Scientist: The target is dynein light chain from Taeniidae: MAFGDVRRHSTGYSGTRWPPTRVIIRITDMTEEMQKMAVNTASDALESCHKLGDIAAFIKKSFDVQLYSGWMCVVGRSFGSQVTHQIQHYIYFFIRDLAILLWKCD

The starting nanobody, numbered sequentially along its chain, is: QVQLQESGGGLVQPGGSLRLSCIASGRTSDIFWSGWFRQVPGKERTFVSGIWSKDDFTYYVNSVKGRFTISRDRAKNTVYLQMNSLKPEDTAVYYCAALSRRSIDVYWGQGTQVTVSS

Predicted structure:
């Protein structure tokens, strides 16, 4: 069973449309709840960090704390990728001008 | 930096309820996420529930959904975990945690024991 939808939590995303205006979700097999976690974490990383590597580290470490270890993250403006991932543990999205790939392998 | 202090643990019968509190002090404006973990002796800490400071979005591990509710009082810098329909399997030390924008360091409280037994 996936995480519940936004209405089951009553305190979901703050009443703005999903996804937020500056966010484009390209490919994911995550639940909507987990997608919101990824976007919220990336937003906080952008407020906290400037360098792309630091943003990736912030996101990876946050997910490791919240959802068990084994997360990996790539942040850039343009890249190709091919990764192996656990089912429902993959998201590729843009926030502002940054592409973010976040996934869990074992 | 940030200091966290839990309270509200105790002994309760199965089916009972407890409410845990976590008071944050220090640089609390930098906290973007708060949450609860629990630990049984000999095992690693495991995630229970979290709440985002920005929009109060909440998230729960499946085993507690519908029974536990995380919430907060911004004026008191306090995060709560309301635990209902408690089961013996919920017996653990419960820890409050917070993540800060200044670094990805995890801040931990001291833990509070919850024991569910008949």
């Amino acid at each position: 069973m996936a995480f519940g939808d936004v209405r089951r939590h009553s305190t979901g995303y703050s009443g703005t449309r999903w996804p937020p205006t500056r966010v484009i979700i390209r490919i994911t097999d995550m639940t909507e709840e987990m997608q919101k976690m990824a976007v919220n974490t990336a937003s906080d990383a952008l407020e906290s960090c400037h360098k792309l590597g630091d943003i990736a580290a912030f996101i990876k470490k946050s997910f490791d704390v919240q959802l068990y270890s084994g997360w990996m993250c790539v942040v850039g403006r343009s890249f190709g990728s091919q990764v192996t991932h656990q089912i429902q543990h993959y998201i590729y999205f843009f926030i502002r001008d940054l592409a973010i790939l976040l996934w869990k392998c074992d | 930096q940030v200091q966290l202090q839990e309270s509200g643990g105790g002994l309760v019968q199965p089916g009972g309820s407890l409410r845990l509190s976590c008071i944050a002090s220090g640089r609390t404006s930098d906290i973007f996420w708060s949450g609860w973990f629990r630990q049984v002796p000999g095992k690693e800490r495991t995630f229970v529930s979290g709440i985002w400071s920005k929009d109060d979005f909440t998230y729960y591990v499946n085993s507690v959904k519908g029974r536990f509710t995380i919430s907060r009082d911004r004026a008191k810098n306090t995060v709560y975990l309301q635990m209902n329909s408690l089961k013996p399997e919920d017996t653990a030390v419960y820890y409050c945690a917070a993540l800060s924008r200044r670094s990805i360091d995890v801040y931990w409280g001291q833990g509070t024991q919850v024991t569910v037994s008949s």

All structures and binding outcomes here are computed, not measured.

Are the binder substitutions tyrosine 59 to phenylalanine and valine 106 to alanine favourable? The tyrosine, in CDR2, touches target Glu33 and Met37, and the valine, in CDR3, touches target Val65.

Colleague: They are predicted to be neutral, so the starting design remains our baseline. Both positions keep those contacts, and the phenylalanine adds target Met34 and Leu67 without evident benefit.

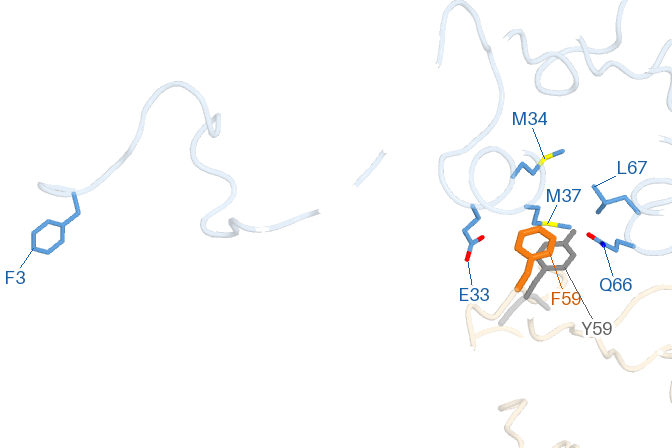
Tyrosine 59 to phenylalanine near target Glu33 and Met37, with the old side chain gray, the new one orange and target residues blue. Here and below, any dashes link polar atoms that lie close in one sampled model; some don't hold up in repeat predictions, and the text doesn't count them.

Scientist: Is phenylalanine 32 to tyrosine, with aspartate 56 to serine, an upgrade? The CDR1 phenylalanine rests against target Asp44 and Phe58, while the CDR2 aspartate has no steady partner.

Colleague: No, it's a predicted sideways move, and the baseline stays. The new ring touches the same residues and the serine remains unengaged, which probably explains it.

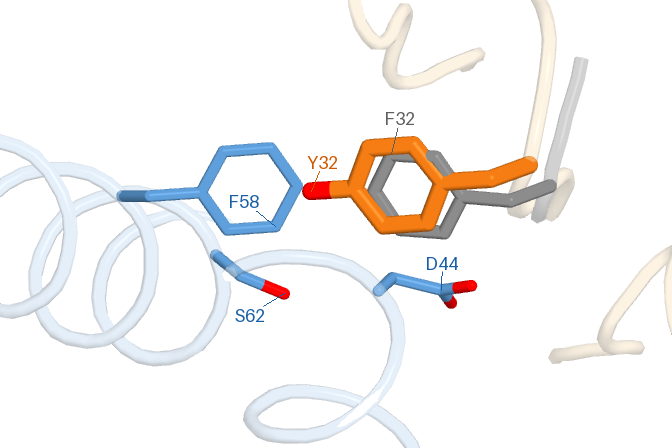
Phenylalanine 32 to tyrosine near target Asp44 and Phe58.

Scientist: Do aspartate 55 to asparagine and threonine 58 to asparagine, in CDR2, make a better or worse binder? The aspartate grazes target Asn40, and the threonine grazes target His9 and Glu33.

Colleague: A better one, as modelled, and this becomes the baseline. Binder Asn55 hydrogen-bonds to target Asn40, and binder Trp52 to target Asp44. Removing a negative charge near an acidic surface may help, though neither substitution is tested alone.

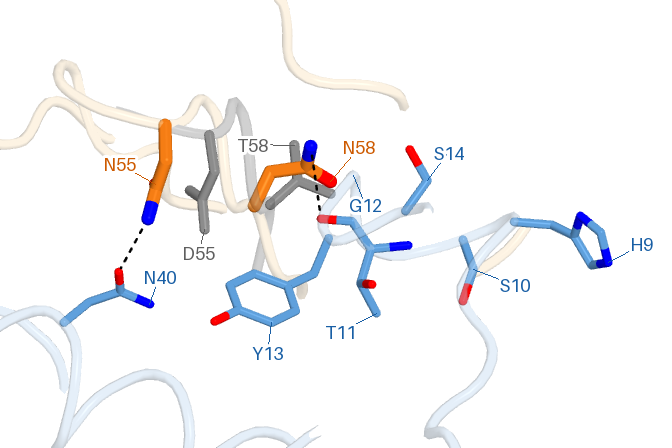
Aspartate 55 to asparagine and threonine 58 to asparagine near target His9, Ser14 and Asn40.

Scientist: What's the outcome of phenylalanine 57 to glutamine with leucine 99 to glutamine? The CDR2 ring lies on target Lys36 and Met37, the CDR3 leucine on target Ser62 and Val65.

Colleague: A predicted reduction in binding. The glutamines hydrogen-bond to target Asn40 and Ser62 respectively, apparently a poor exchange for the lost nonpolar packing.

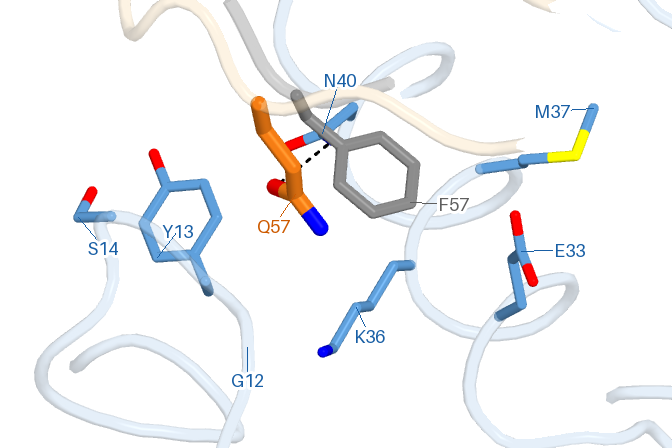
Phenylalanine 57 to glutamine near target Tyr13, Lys36, Met37 and Asn40.

Scientist: What's your verdict on asparagine 58 to threonine with arginine 101 to leucine? The asparagine brushes target Glu33, and the CDR3 arginine forms salt bridges with target Asp44 and Glu47.

Colleague: A large predicted hindrance. No reliable bound arrangement emerges, so contacts can't explain it. Since threonine merely restores the starting residue, leucine beside those acids is the likelier cause.

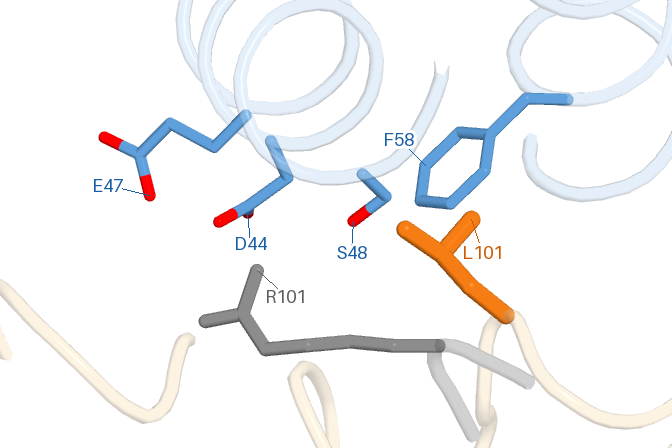
Arginine 101 to leucine, laid onto the baseline's pose, near target Asp44 and Glu47.

Scientist: Should we expect improvement from tryptophan 33 to phenylalanine with phenylalanine 57 to tryptophan? The CDR1 tryptophan touches target Gln66, and position 57 touches target Lys36 and Met37.

Colleague: No, expect a decline. Both new rings keep the same partners, so the contacts leave this unexplained.

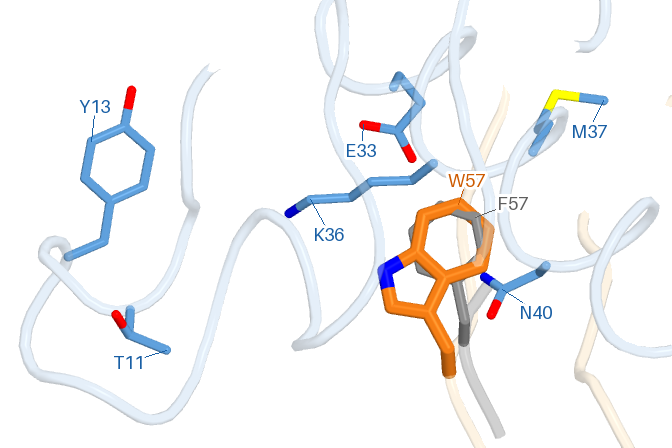
Phenylalanine 57 to tryptophan near target Lys36 and Met37.

Scientist: Is phenylalanine 57 to asparagine with isoleucine 104 to tryptophan favourable? The ring covers target Lys36 and Met37, and the CDR3 isoleucine meets target Phe58 and Lys61.

Colleague: No, it's predicted to be strongly unfavourable, and the candidate can't be placed with confidence. Lost packing at 57, crowding at 104, or both could be responsible.

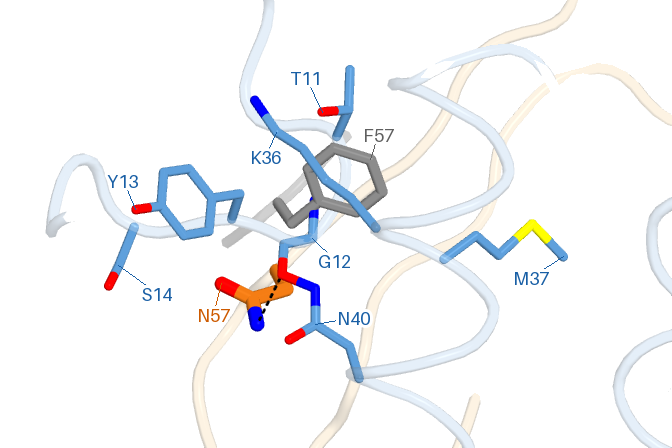
Phenylalanine 57 to asparagine near target Lys36, Met37 and Asn40.

Scientist: Is tryptophan 52 to tyrosine an upgrade? This CDR2 residue sits against target Met37, Asn40 and Gln66 and hydrogen-bonds to target Asp44.

Colleague: Yes, a large predicted upgrade, and the new baseline. The tyrosine nestles against target Met37, Asn40 and Thr41, hydrogen-bonding to Thr41, Gln66 and the Met37 backbone. Binder Trp33 also gains a hydrogen bond to target Gln66, as does the backbone of binder Phe47 to target Tyr68. The smaller ring probably fits better, placing its hydroxyl among polar partners.

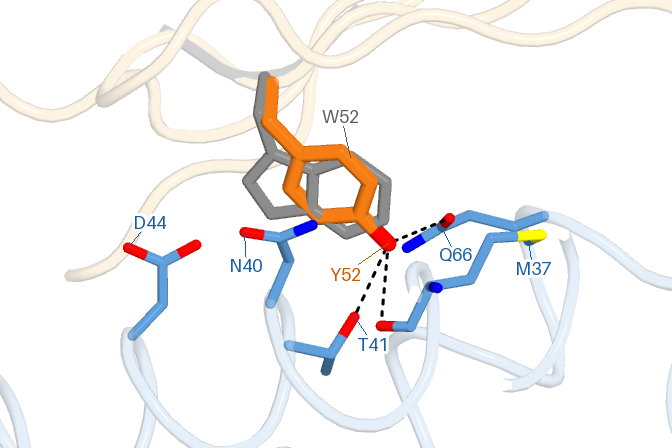
Tryptophan 52 to tyrosine near target Met37, Thr41 and Gln66.

Scientist: Does tryptophan 33 to glutamine make a better or worse binder? The tryptophan both presses against target Gln66 and hydrogen-bonds to it.

Colleague: A worse one, by prediction. Glutamine keeps the bond but loses the packing, and binder Tyr52 loses its own bond to target Gln66. The large ring may support that network.

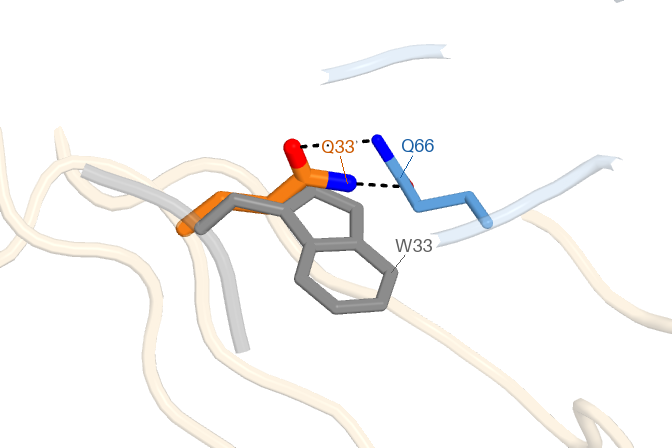
Tryptophan 33 to glutamine near target Gln66.

Scientist: What's the outcome of asparagine 55 to histidine? The asparagine hydrogen-bonds to target Asn40.

Colleague: Reduced predicted binding. Histidine bonds to target Asp44 and the Asn40 backbone, but binder Lys54 loses its hydrogen bond to target Ser43, and binder Arg101 its salt bridge to target Glu47. The bulkier residue seems to disturb its neighbours.

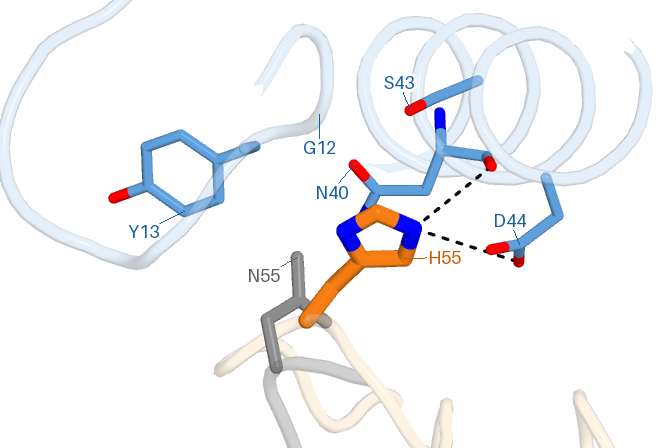
Asparagine 55 to histidine near target Asn40, Ser43 and Asp44.

Scientist: Is phenylalanine 32 to leucine a help or a hindrance? The ring contacts target Asp44 and Phe58.

Colleague: A hindrance, as computed. Leucine keeps both contacts, but elsewhere hydrogen bonds to target Gln66 and Tyr68 and a contact with target Val65 disappear, suggesting an indirect cost.

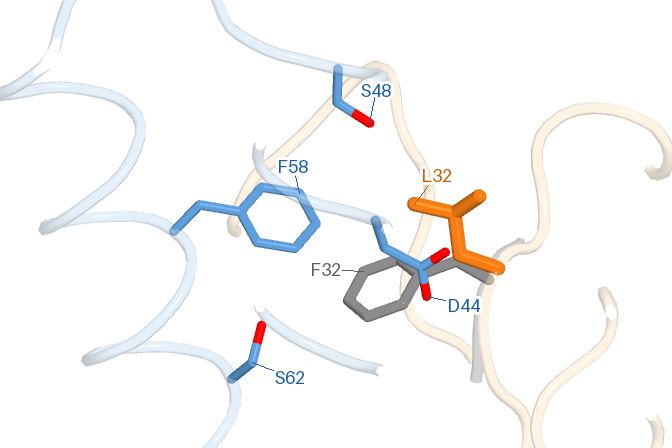
Phenylalanine 32 to leucine near target Asp44 and Phe58.

Scientist: Should lysine 54 to arginine with arginine 102 to proline improve the binder? The CDR2 lysine hydrogen-bonds to target Ser43 and pairs with target Asp44 and Glu47. The CDR3 arginine has no lasting contact.

Colleague: Yes, improvement is expected, and both enter the baseline. Binder Arg54 keeps both salt bridges and lies along target Asn40 and Ser43, while the proline skims target Ser48, Cys49 and Phe58. Added packing or a stiffer loop could account for the gain.

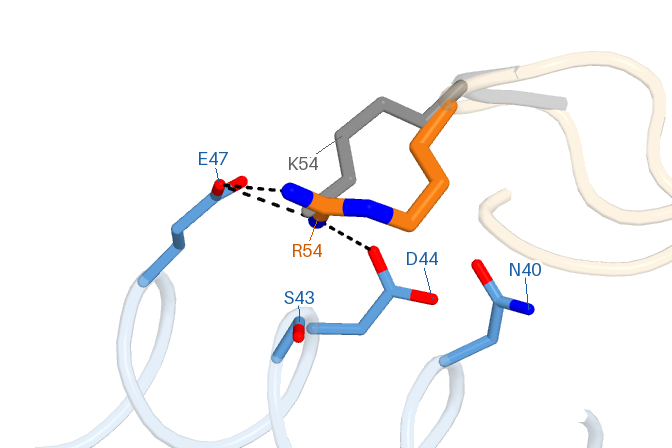
Lysine 54 to arginine near target Asn40, Ser43, Asp44 and Glu47.

Scientist: Is tyrosine 52 to arginine with arginine 101 to aspartate favourable? The tyrosine bonds to target Met37, Thr41 and Gln66, and position 101 bridges to target Asp44 and Glu47.

Colleague: No, the prediction is strongly unfavourable. The new arginine engages target Asn40 and Asp44 instead, and the aspartate trades the salt bridges for a hydrogen bond to target Ser48. Losing the tyrosine's network and placing an acid near acids may both hurt.

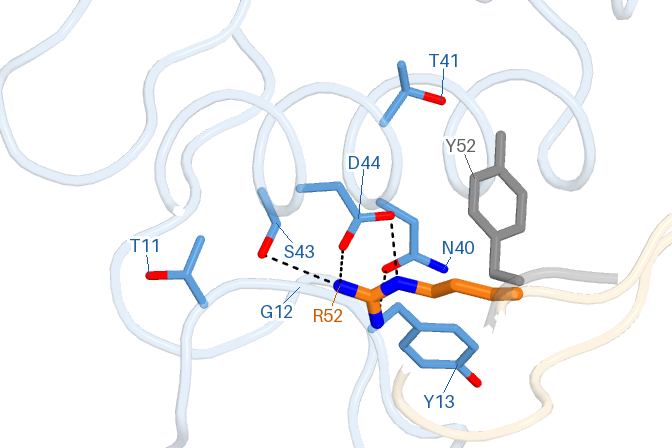
Tyrosine 52 to arginine near target Asn40, Thr41 and Asp44.

Scientist: Is phenylalanine 32 to serine, at the contact with target Asp44 and Phe58, an upgrade?

Colleague: No, a sideways move in the predictions, so the baseline stands. Serine hardly reaches either residue, and binder Arg101 loses its bridge to target Asp44. The ring seems dispensable, though why serine fares better than leucine is unclear.

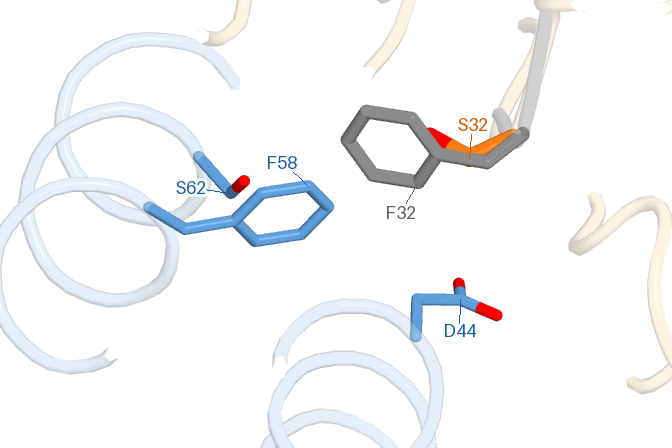
Phenylalanine 32 to serine near target Asp44 and Phe58.

Scientist: Do phenylalanine 57 to glycine and tyrosine 59 to tryptophan make a better or worse binder? The phenylalanine touches target Lys36 and Met37. The tyrosine touches target Glu33 and Met37 and hydrogen-bonds to target Gln66.

Colleague: A far worse one, as modelled. Glycine makes no stable contact, and tryptophan keeps the packing but loses the bond. Both losses may contribute.

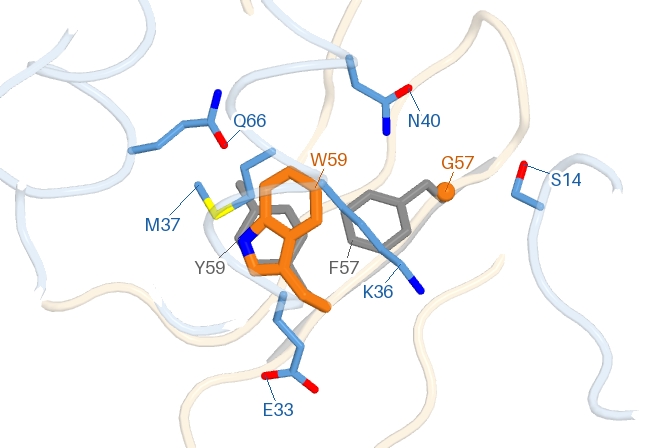
Phenylalanine 57 to glycine and tyrosine 59 to tryptophan near target Glu33, Lys36, Met37 and Gln66.

Scientist: What's the outcome of arginine 54 to leucine? The arginine touches target Asn40 and Ser43 and pairs with target Asp44 and Glu47.

Colleague: A predicted reduction. Leucine only grazes target Asp44, and binder Arg101 loses its bridge to target Glu47. This acidic patch probably prefers a positive charge at 54.

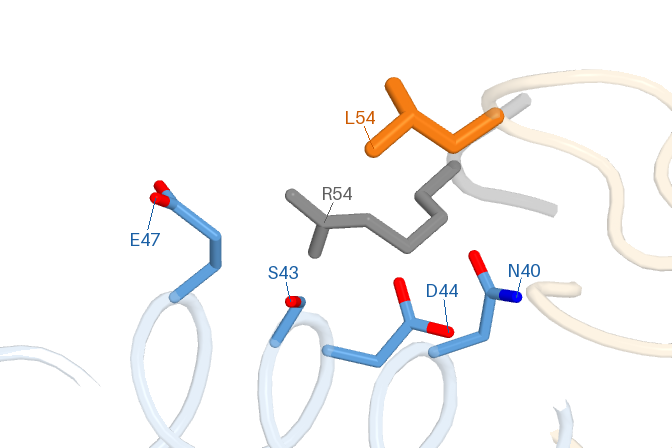
Arginine 54 to leucine near target Asp44 and Glu47.

Scientist: What's your verdict on phenylalanine 57 to aspartate, where the ring meets target Lys36 and Met37?

Colleague: A predicted hindrance. Aspartate exchanges that packing for a hydrogen bond to target Asn40, and binder Tyr52 stops packing against target Thr41. This lone substitution suggests that the ring's nonpolar contact matters.

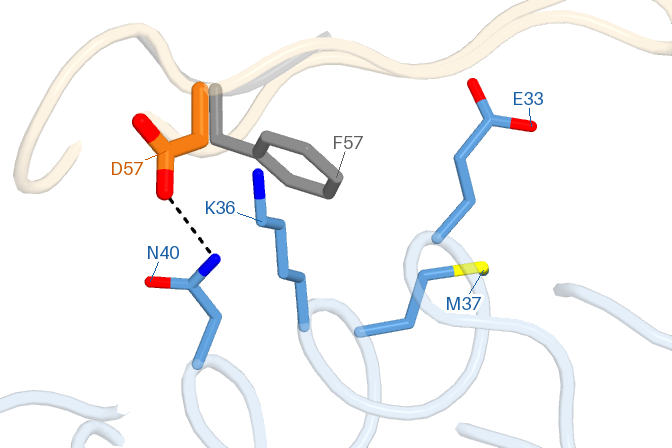
Phenylalanine 57 to aspartate near target Lys36, Met37 and Asn40.

Scientist: Should we expect improvement from phenylalanine 32 to valine with arginine 101 to alanine? The ring touches target Asp44 and Phe58. The arginine bridges to target Asp44 and Glu47 and touches target Ser48 and Phe58.

Colleague: No, expect no meaningful change, and the baseline holds. Valine retains target Asp44, alanine retains target Phe58, and binder Phe57 gains target Gly12 and Tyr13. The salt bridges from 101 appear dispensable here, perhaps because binder Arg54 engages the same acids.

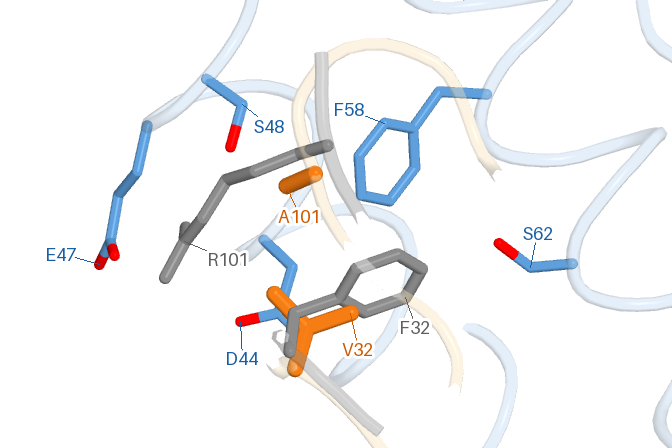
Phenylalanine 32 to valine and arginine 101 to alanine near target Asp44, Glu47 and Phe58.

Scientist: Is isoleucine 104 to alanine favourable? The isoleucine leans on target Phe58 and Lys61.

Colleague: Yes, it's predicted to be favourable and joins the baseline. Alanine still touches target Phe58, while target Lys61 gains a hydrogen bond with the backbone of binder Ser103 and a salt bridge with binder Asp105. Less bulk probably lets the loop settle closer.

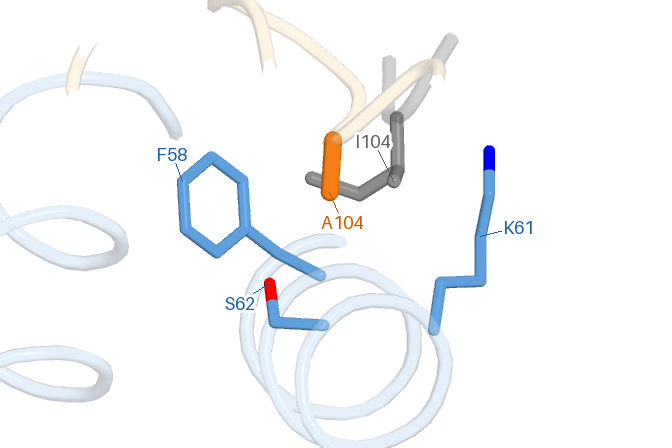
Isoleucine 104 to alanine near target Phe58 and Lys61.

Scientist: Which candidate is best overall?

Colleague: That one, with far better predicted binding than the start. It combines tryptophan 52 to tyrosine, lysine 54 to arginine, aspartate 55 to asparagine, threonine 58 to asparagine, arginine 102 to proline and isoleucine 104 to alanine.

Its sequence is: QVQLQESGGGLVQPGGSLRLSCIASGRTSDIFWSGWFRQVPGKERTFVSGIYSRNDFNYYVNSVKGRFTISRDRAKNTVYLQMNSLKPEDTAVYYCAALSRPSADVYWGQGTQVTVSS

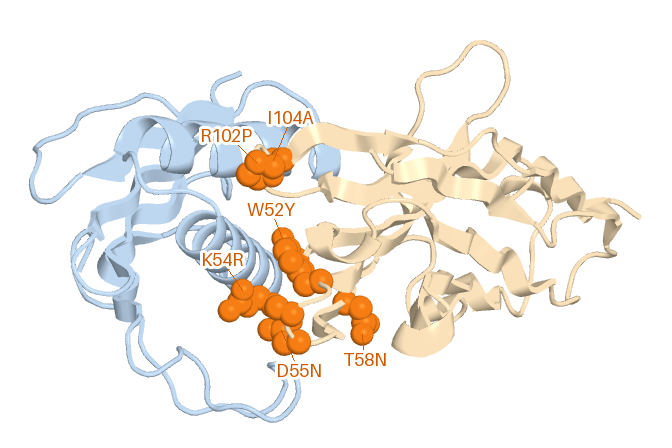
The final complex, with the target pale blue, the binder pale orange and side chains that differ from the start as orange spheres.

Scientist: What does this target want from a binder?

Colleague: The predictions favour an interface led by CDR2, against the target's helices. Binder Tyr52, the clearest single gain, bonds to target Met37, Thr41 and Gln66, with binder Trp33 and Tyr59 also engaging that glutamine. They favour a positive side chain at binder position 54 facing target Asp44 and Glu47, a compact neutral amide at 55 facing target Asn40, and phenylalanine at 57 over target Lys36 and Met37. In CDR3, they favour a small residue at 104, which seems to let its neighbours reach target Lys61.

Binder positions 32 and 101 are more tolerant, though candidates with leucine at either, or aspartate at 101, fare worse. Above all, the predictions discourage trading the rings at 33, 52 and 57 for nonaromatic polar side chains, even ones that make hydrogen bonds.